Designing a minibinder against precorrin-2 dehydrogenase

The target is precorrin-2 dehydrogenase from Bacillota.

Target sequence: MSCFPFMQNIEGALCLLAGGGEVALRKARTLASFGARLLVCARAVKEELRPLAVRVAEEYSPSLLEGVRFAVAATDNAALNARVAADCRARGIPVNSADDPDNCDFFFPALVVRGEVTVGISTGGASPALAAALRAYIEGLLPQNVGEIASRAKALRGSLPQAEYIAAVKKLLEEGGIRADQKKPKEGGAAQNVNEKAARNVIKEKTARKQAEGEI

Starting binder: STFLEQILSSGDPAKEALMAALLAMYSVLQSMDPNARYDFNDEDDGGTYTVKQQMEDIEDLMEEMLEAN

Structure prediction before any mutation:
């Protein structure tokens, strides 16, 4: 099932974050960087997570969901995560459960953020490795100053005829190095590639490992 | 054809960048407990994967990429 990529404004939105460990901390950092207000619910909370929370509760109860706009269940307790998800759904509150795709009304996409420019990437949960690799690829394609370009384009918007506006934005992109980074790399004779050689070595080791494991 | 197949058939900077990213991720995972759960802090749809599962997924992706021309 594909998810539709709404760009959601979460500035000031109250989020229940169930969990105080490393998974919860990583999600908290992402959400806080977009302005969400976090109600953290956990018996033990990492010290780095505490300053990201507007409130910390030691135990979950459904009463914590009052005023919550969306929730994340990221504890190491699957039964608790399922309870949070069920309570959220009974109240029409969107929930992401870190341990169960069936309890996710929304996903965390792989993200590239440069100023006001945000790129979200989803494989529909097919492959975290592919999502991460695509993020790195797209991150490498974007001009380092694309956020600055977006801010300058916003300042120009409405002050120029559309054709002149489009030309100005194209010029900003060219100055950002898109022109320089778009050419194909030069190819050698027999197409030797350091990364392809490294990948072939990984596959050779995989094959040797599988043969050793499966031949008995 | 899928988006992955289109990238693989490009034979150019896109394939090279994707391969480099997969190799870097594979190198990180190699140093870890294969039974540990790990999250690249990227897409999260509620799935959980061990280090070993993700290494195998990367191996399969790279093998497919090496077979494309």
């Amino acid at each position: 099932m594909s998810c539709f990529p709404f760009m959601q404004n979460i500035e000031g939105a109250l989020c229940l974050l169930a969990g105080g460990g490393e998974v919860a901390l990583r999600k908290a950092r992402t959400l806080a960087s977009f302005g969400a207000r976090l109600l953290v619910c956990a018996r033990a909370v990492k010290e780095e997570l505490r300053p990201l929370a507007v409130r910390v509760a030691e135990e979950y109860s459904p009463s914590l969901l009052e005023g919550v706009r969306f929730a994340v269940a990221a504890t190491d307790n699957a039964a608790l995560n399922a309870r949070v998800a069920a309570d959220c759904r009974a109240r029409g509150i969107p929930v992401n459960s870190a341990d169960d795709p069936d309890n996710c009304d929304f996903f965390f996409p792989a993200l590239v953020v440069r100023g006001e420019v945000t790129v979200g990437i989803s494989t529909g949960g097919a492959s975290p490795a592919l999502a991460a690799a695509l993020r790195a690829y797209i991150e490498g394609l974007l001009p380092q100053n694309v956020g600055e370009i977006a801010s300058r384009a916003k300042a120009l918007r409405g002050s120029l005829p559309q054709a002149e506006y489009i030309a100005a934005v194209k010029k900003l992109l060219e100055e950002g190095g898109i022109r320089a980074d778009q050419k194909k790399p030069k190819e050698g004779g027999a197409a030797q590639n350091v990364n392809e050689k490294a990948a072939r070595n990984v596959i050779k080791e995989k094959t040797a490992r599988k043969q050793a494991e499966g031949e008995i | 054809s899928t988006f992955l197949e289109q990238i693989l058939s490009s034979g150019d900077p896109a394939k090279e960048a994707l391969m480099a990213a997969l190799l870097a991720m594979y190198s990180v995972l190699q140093s870890m407990d294969p039974n540990a759960r790990y999250d690249f802090n990227d897409e999260d749809d509620g799935g959980t994967y061990t280090v070993k599962q993700q290494m195998e997924d990367i191996e399969d992706l790279m093998e497919e990429m090496l077979e494309a021309n």

All structures and binding effects described here are computed, and none is measured.

1. The first design changes the binder at F3L in helix 1, M19S in helix 2 and N41D in a loop. The starting binder has no reliable placement on the target, so the old residues have no assignable contacts. I'd call the set neutral for predicted binding. Placement stays uncertain, and the start remains the working design.

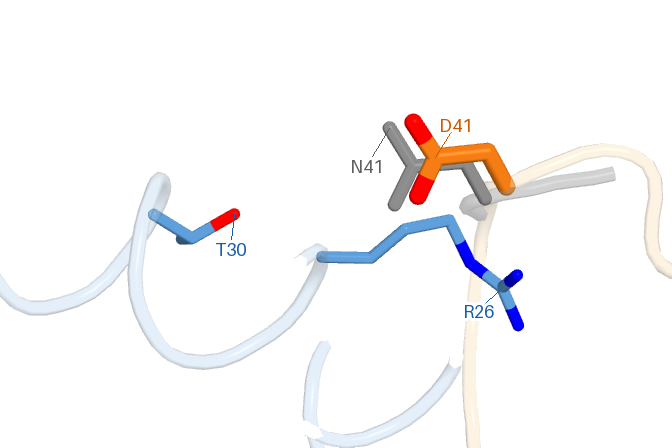
N41D with target R26 and T30, showing the old side chain in gray, the new in orange and target residues in blue. The close-ups each come from a single predicted structure, whose polar contacts are dashed; the text counts only contacts that most of the models share.

2. D45E in the loop and D57E in helix 3 each lengthen an acidic side chain with no known partner. Next to the working design, this variant is predicted to bind about equally well. It also lacks a dependable pose and is set aside.

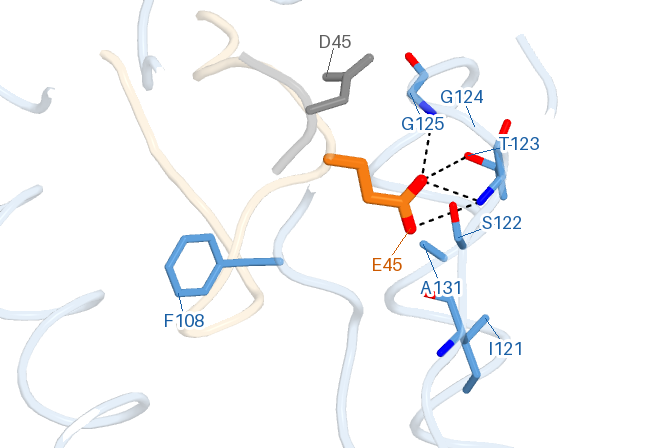
D45E with target F108, I121 through G125, and A131.

3. A14F and M25W put aromatic rings on helix 2, where the old contacts are unknown. The pair is roughly binding-neutral in the model. The added bulk yields no clear interface, and neither change is kept.

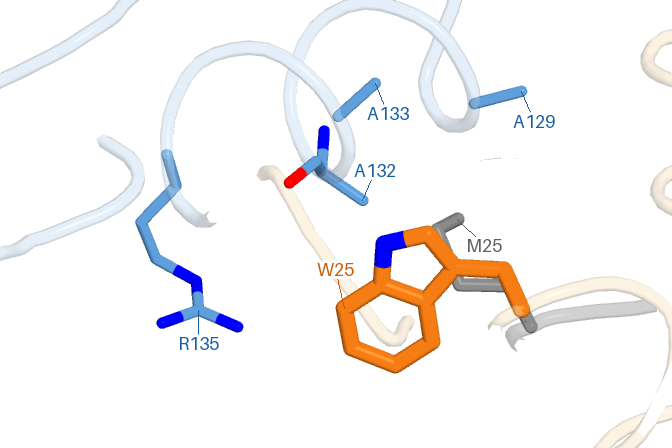
M25W with target A129, A132, A133 and R135.

4. E16Q in helix 2 and E43G in the loop remove negative charges, alongside D57E; none of the old residues has a defined partner. Adding these should make binding little different. The pose is still unresolved, so the start stands.

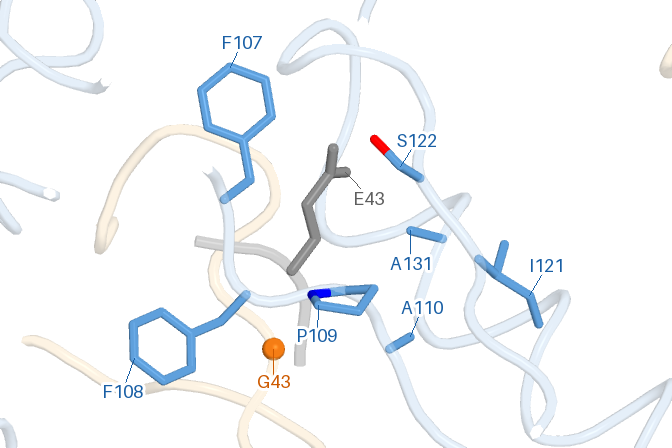
E43G with target F107 through A110, I121 and S122.

5. S10Y in helix 1, P13W in helix 2 and D42Y in the loop bring in aromatics at sites without established contacts. I'd call these neutral for modelled binding. No trustworthy placement emerges, and they are dropped.

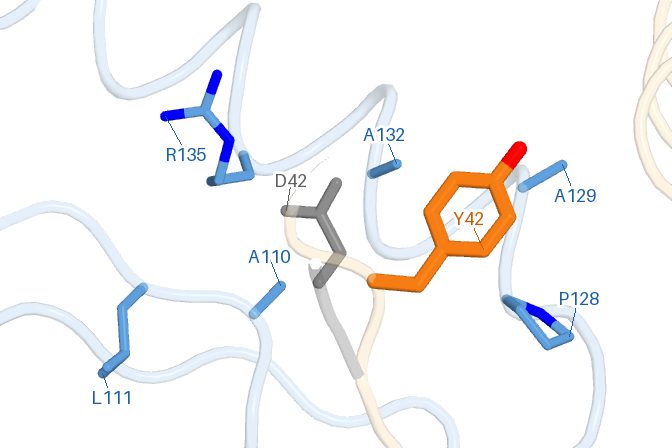
D42Y with target A110, L111, P128 and R135.

6. Y26N removes a ring from helix 2 and Q54E adds a charge to helix 3, again with the old contacts unknown. Next to the working design, this variant is predicted to bind worse. With neither binder reliably placed, contacts cannot explain why. We keep the start.

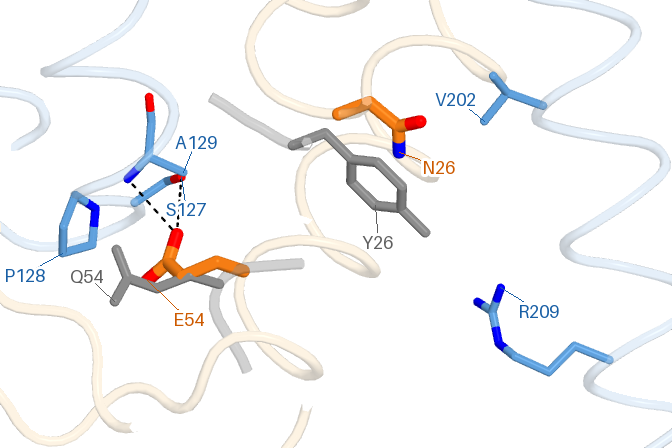
Q54E and Y26N with target S127 through A129, V202 and R209.

7. A21I enlarges a nonpolar residue in helix 2 and E43S shortens and neutralizes a loop residue; neither original has assignable contacts. The pair is a predicted gain for binding. The binder now has a defined pose, with I21 against target A133, A136 and Y137, and S43 against target A110. Isoleucine plausibly covers a hydrophobic patch while serine fits a confined spot, though their effects cannot be separated. This becomes the working design.

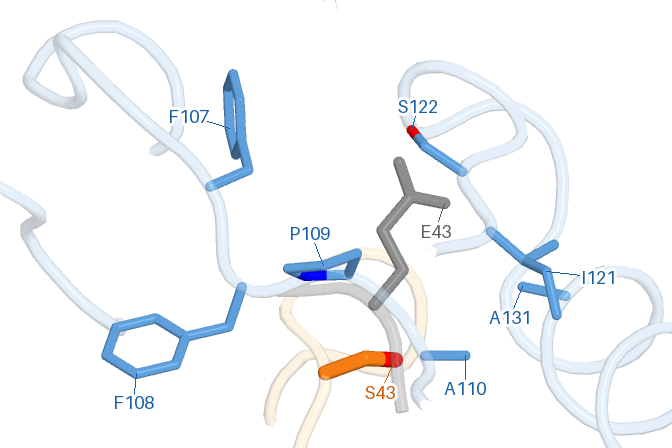
E43S with target F107 through A110, I121 and S122.

8. N41Y and S43W enlarge two loop residues. N41 touches target A132 and hydrogen-bonds to R135, while S43 rests on target A110. Adding these changes should make binding weaker. Y41 keeps the hydrogen bond and W43 spreads across target P109, A110, P128, A131 and A132, but binder D45 loses touch with target S122. The rings may crowd the loop out of position, and both are discarded.

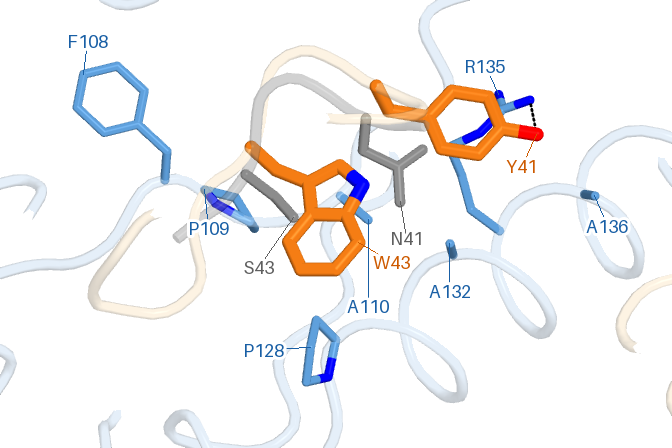
S43W and N41Y with target P109, A110, P128, A132 and R135.

9. P13R and L22Y in helix 2 accompany D45W. P13 grazes target P185 and E187, L22 touches target A133, and D45 lies against target S122 and hydrogen-bonds to T123. I'd call this set a loser for predicted binding. R13 has no stable partner, Y22 stays on target A133, and W45 moves to target A98 through P101, F107 and G125. The pose shifts, and binder D57 and L61 lose contacts at target S127 and A129. Losing the acidic anchor at 45 may contribute. The working design stands.

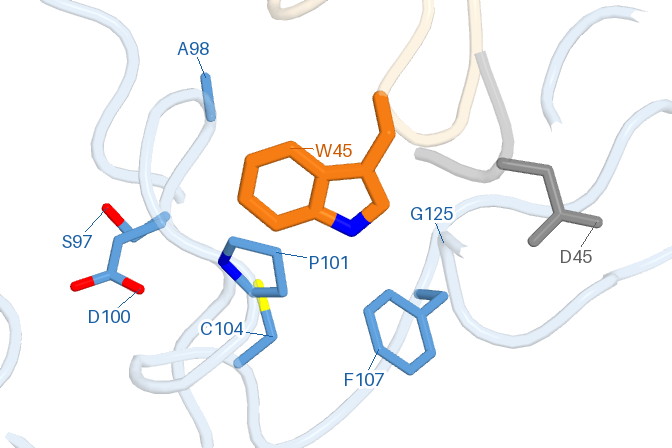
D45W with target A98, D100, P101, F107 and G125, the old binder overlaid on the new pose.

10. D45E, G46A and G47M alter consecutive loop positions. D45 hydrogen-bonds to target T123, while the glycines make no lasting contact. Next to the working design, this variant is expected to bind better. E45 hydrogen-bonds to target S122 and T123 and to the backbone of T123 and G125. A46 meets target P128, and M47 covers target A98 through P101 and F107. Longer polar reach, added packing and a less flexible loop could all help. All three are carried forward.

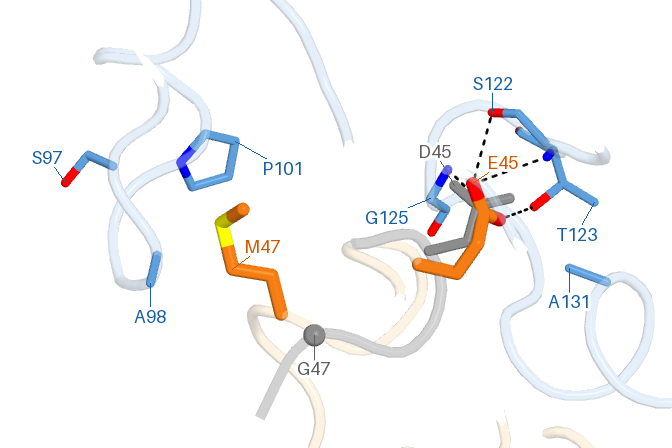
D45E and G47M with target A98, P101, S122, T123 and G125.

11. The changes are E16Q, S43E and M47A. E16 touches target Q192, S43 touches target P109 and A110, and M47 covers the patch around target P101. The combination is a large predicted loss for binding. Q16 keeps its neighbor, but E43 only brushes its surroundings, A47 has no steady contact, and binder E45 loses packing against target S122 and A131. The likely costs are the uncovered patch and a charge in a tight space near other binder acids. None is kept.

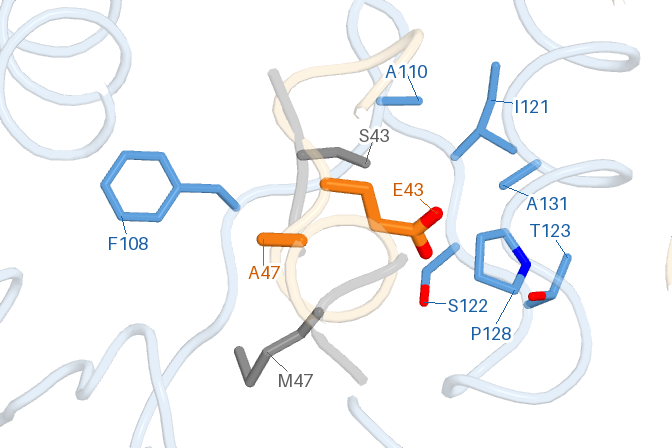
S43E and M47A with target F108, A110, S122, T123 and P128.

12. G11E in a loop comes with M25V and Q54W. G11 has no regular partner, M25 lies across target A129, A132 and A133, and Q54 skims target P128. Adding these should make binding much weaker. E11 just reaches target Q192 and W54 settles on target P128, A129 and A132, but V25 makes no stable contact. Binder T48 also leaves target P101, and binder Y49 loses its hydrogen bond to target G125. Valine may be too short, and tryptophan may disturb the loop. The working design is unchanged.

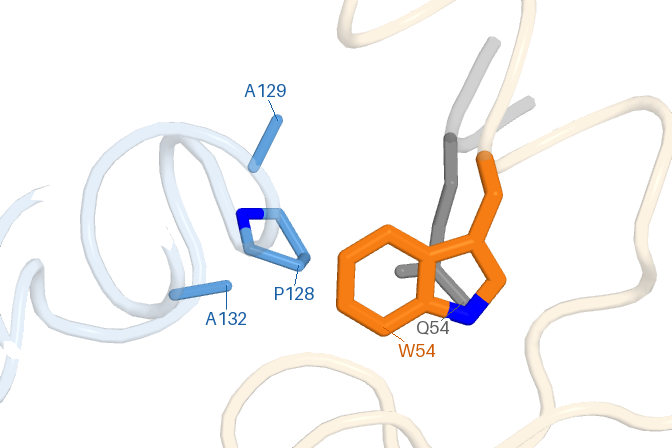
Q54W with target P128, A129 and A132.

13. E16Q is paired with Y49W in the loop. E16 touches target Q192, while Y49 rests on target P128 and hydrogen-bonds to the backbone of G125. I'd call the pair a winner for predicted binding. Q16 still touches target Q192, and W49 stays on target P128 without the hydrogen bond. The contacts do not explain the gain, though a broader ring may suit proline. Both changes join the working design.

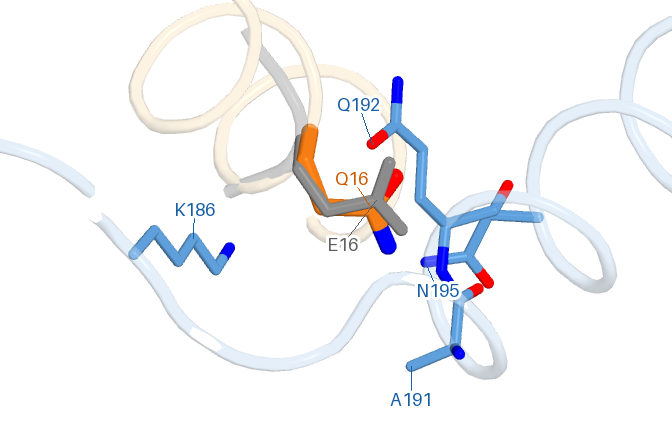
E16Q with target K186, A191, Q192 and N195.

14. D44R, D57G and E63K replace three acids. Loop residue D44 forms a salt bridge with target K27 and hydrogen-bonds to N96 and the F108 backbone. In helix 3, D57 hydrogen-bonds to target S127 and the A129 backbone, and E63 pairs with target K206. Next to the working design, this variant is predicted to bind far worse. It no longer has a reliable pose. Positive charges facing target lysines probably repel, and glycine may loosen the helix, but no single change can be blamed. All are rejected.

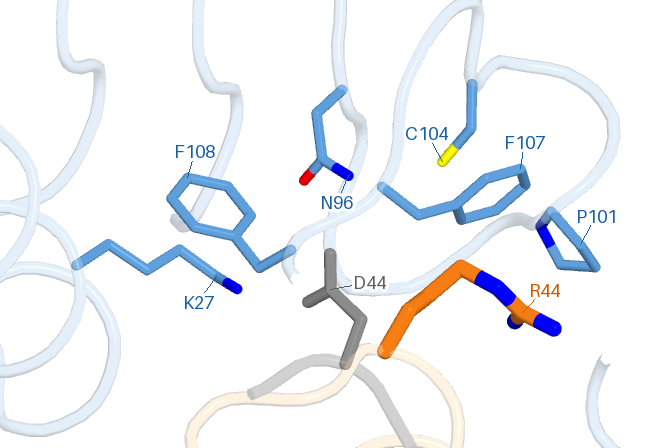
D44R with target K27, N96, F107 and F108.

15. L23N in helix 2 comes with D42N and A46G. L23 contacts target N195, A198 and A199, D42 forms a salt bridge with target R26, and A46 touches target P128. The set is a computed loss for binding. N23 trades its packing for a hydrogen bond to the target N195 backbone, N42 loses the salt bridge, and G46 hardly reaches target P128. The new bond seemingly cannot repay the lost packing and charge pairing. The working design stays.

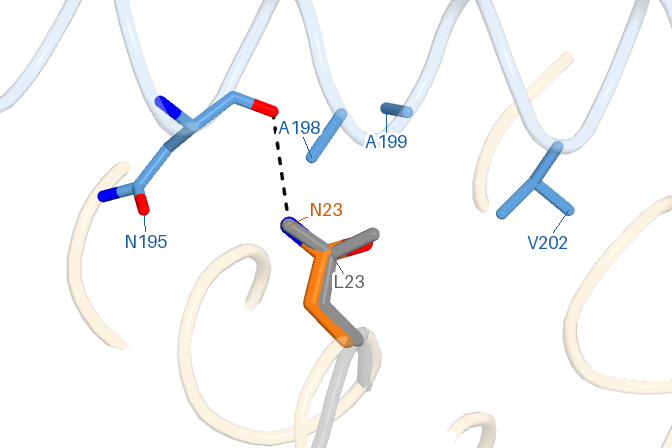
L23N with target N195, A198, A199 and V202.

16. R37K in the loop accompanies N41D and D57E. R37 has no steady partner, N41 touches target A110, A132 and R135, and D57 hydrogen-bonds to target S127 and A129. Adding these should make binding tighter. K37 remains free, D41 forms a salt bridge with target R135, and E57 keeps the hydrogen bonds while also reaching target P128. Binder W49 gains a hydrogen bond to the target G125 backbone. The charge pair and longer reach are plausible causes. N41D and D57E appeared earlier in neutral sets, which suggests that any benefit needs an established pose. All three are kept.

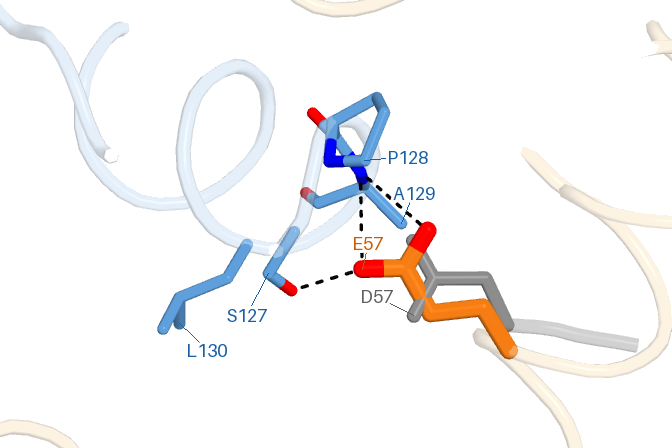
D57E with target S127, P128, A129 and L130.

Design 16 is the best overall, with a confidently modelled interface and far better predicted binding than the start. It carries E16Q, A21I, R37K, N41D, E43S, D45E, G46A, G47M, Y49W and D57E.

Final binder: STFLEQILSSGDPAKQALMAILLAMYSVLQSMDPNAKYDFDDSDEAMTWTVKQQMEEIEDLMEEMLEAN

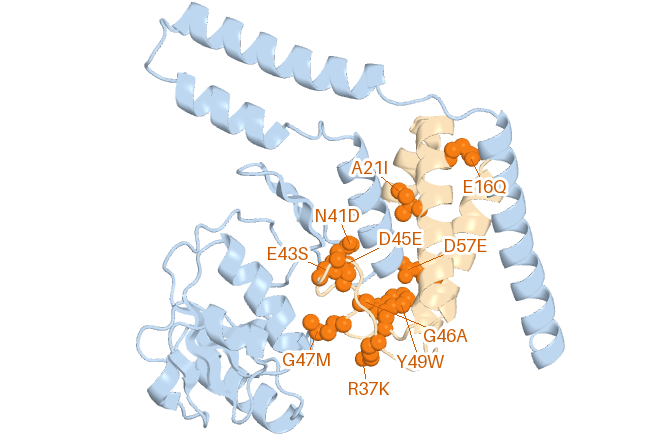
The final complex, with the target pale blue, the binder pale orange and side chains that differ from the start as orange spheres.

What does this target want? Because the changes come in groups, preferences at single positions are inferences. The predictions favor hydrophobic side chains long enough to reach the target's alanine-rich helices. Binder L18, I21, L22 and M25 cover the target surface from A129 to Y137, while binder L23, Y26, M62 and L66 cover the face around target A199 and V202.

In the binder's loop, they favor a small serine at 43, alanine at 46 and tryptophan at 49 against target P128, and a long nonpolar residue at 47 against target P101 and F107. Glutamates at binder 45 and 57 supply hydrogen bonds along the target stretch from S122 to A129. Acids also suit the target's positive charges: binder D41, D42, D44 and E63 pair with target R135, R26, K27 and K206, respectively.

The predictions disfavor designs that neutralize or reverse those acids, put bulk or charge at 43, place an aromatic ring at 45, or shorten the hydrophobic residues at 23, 25 and 47.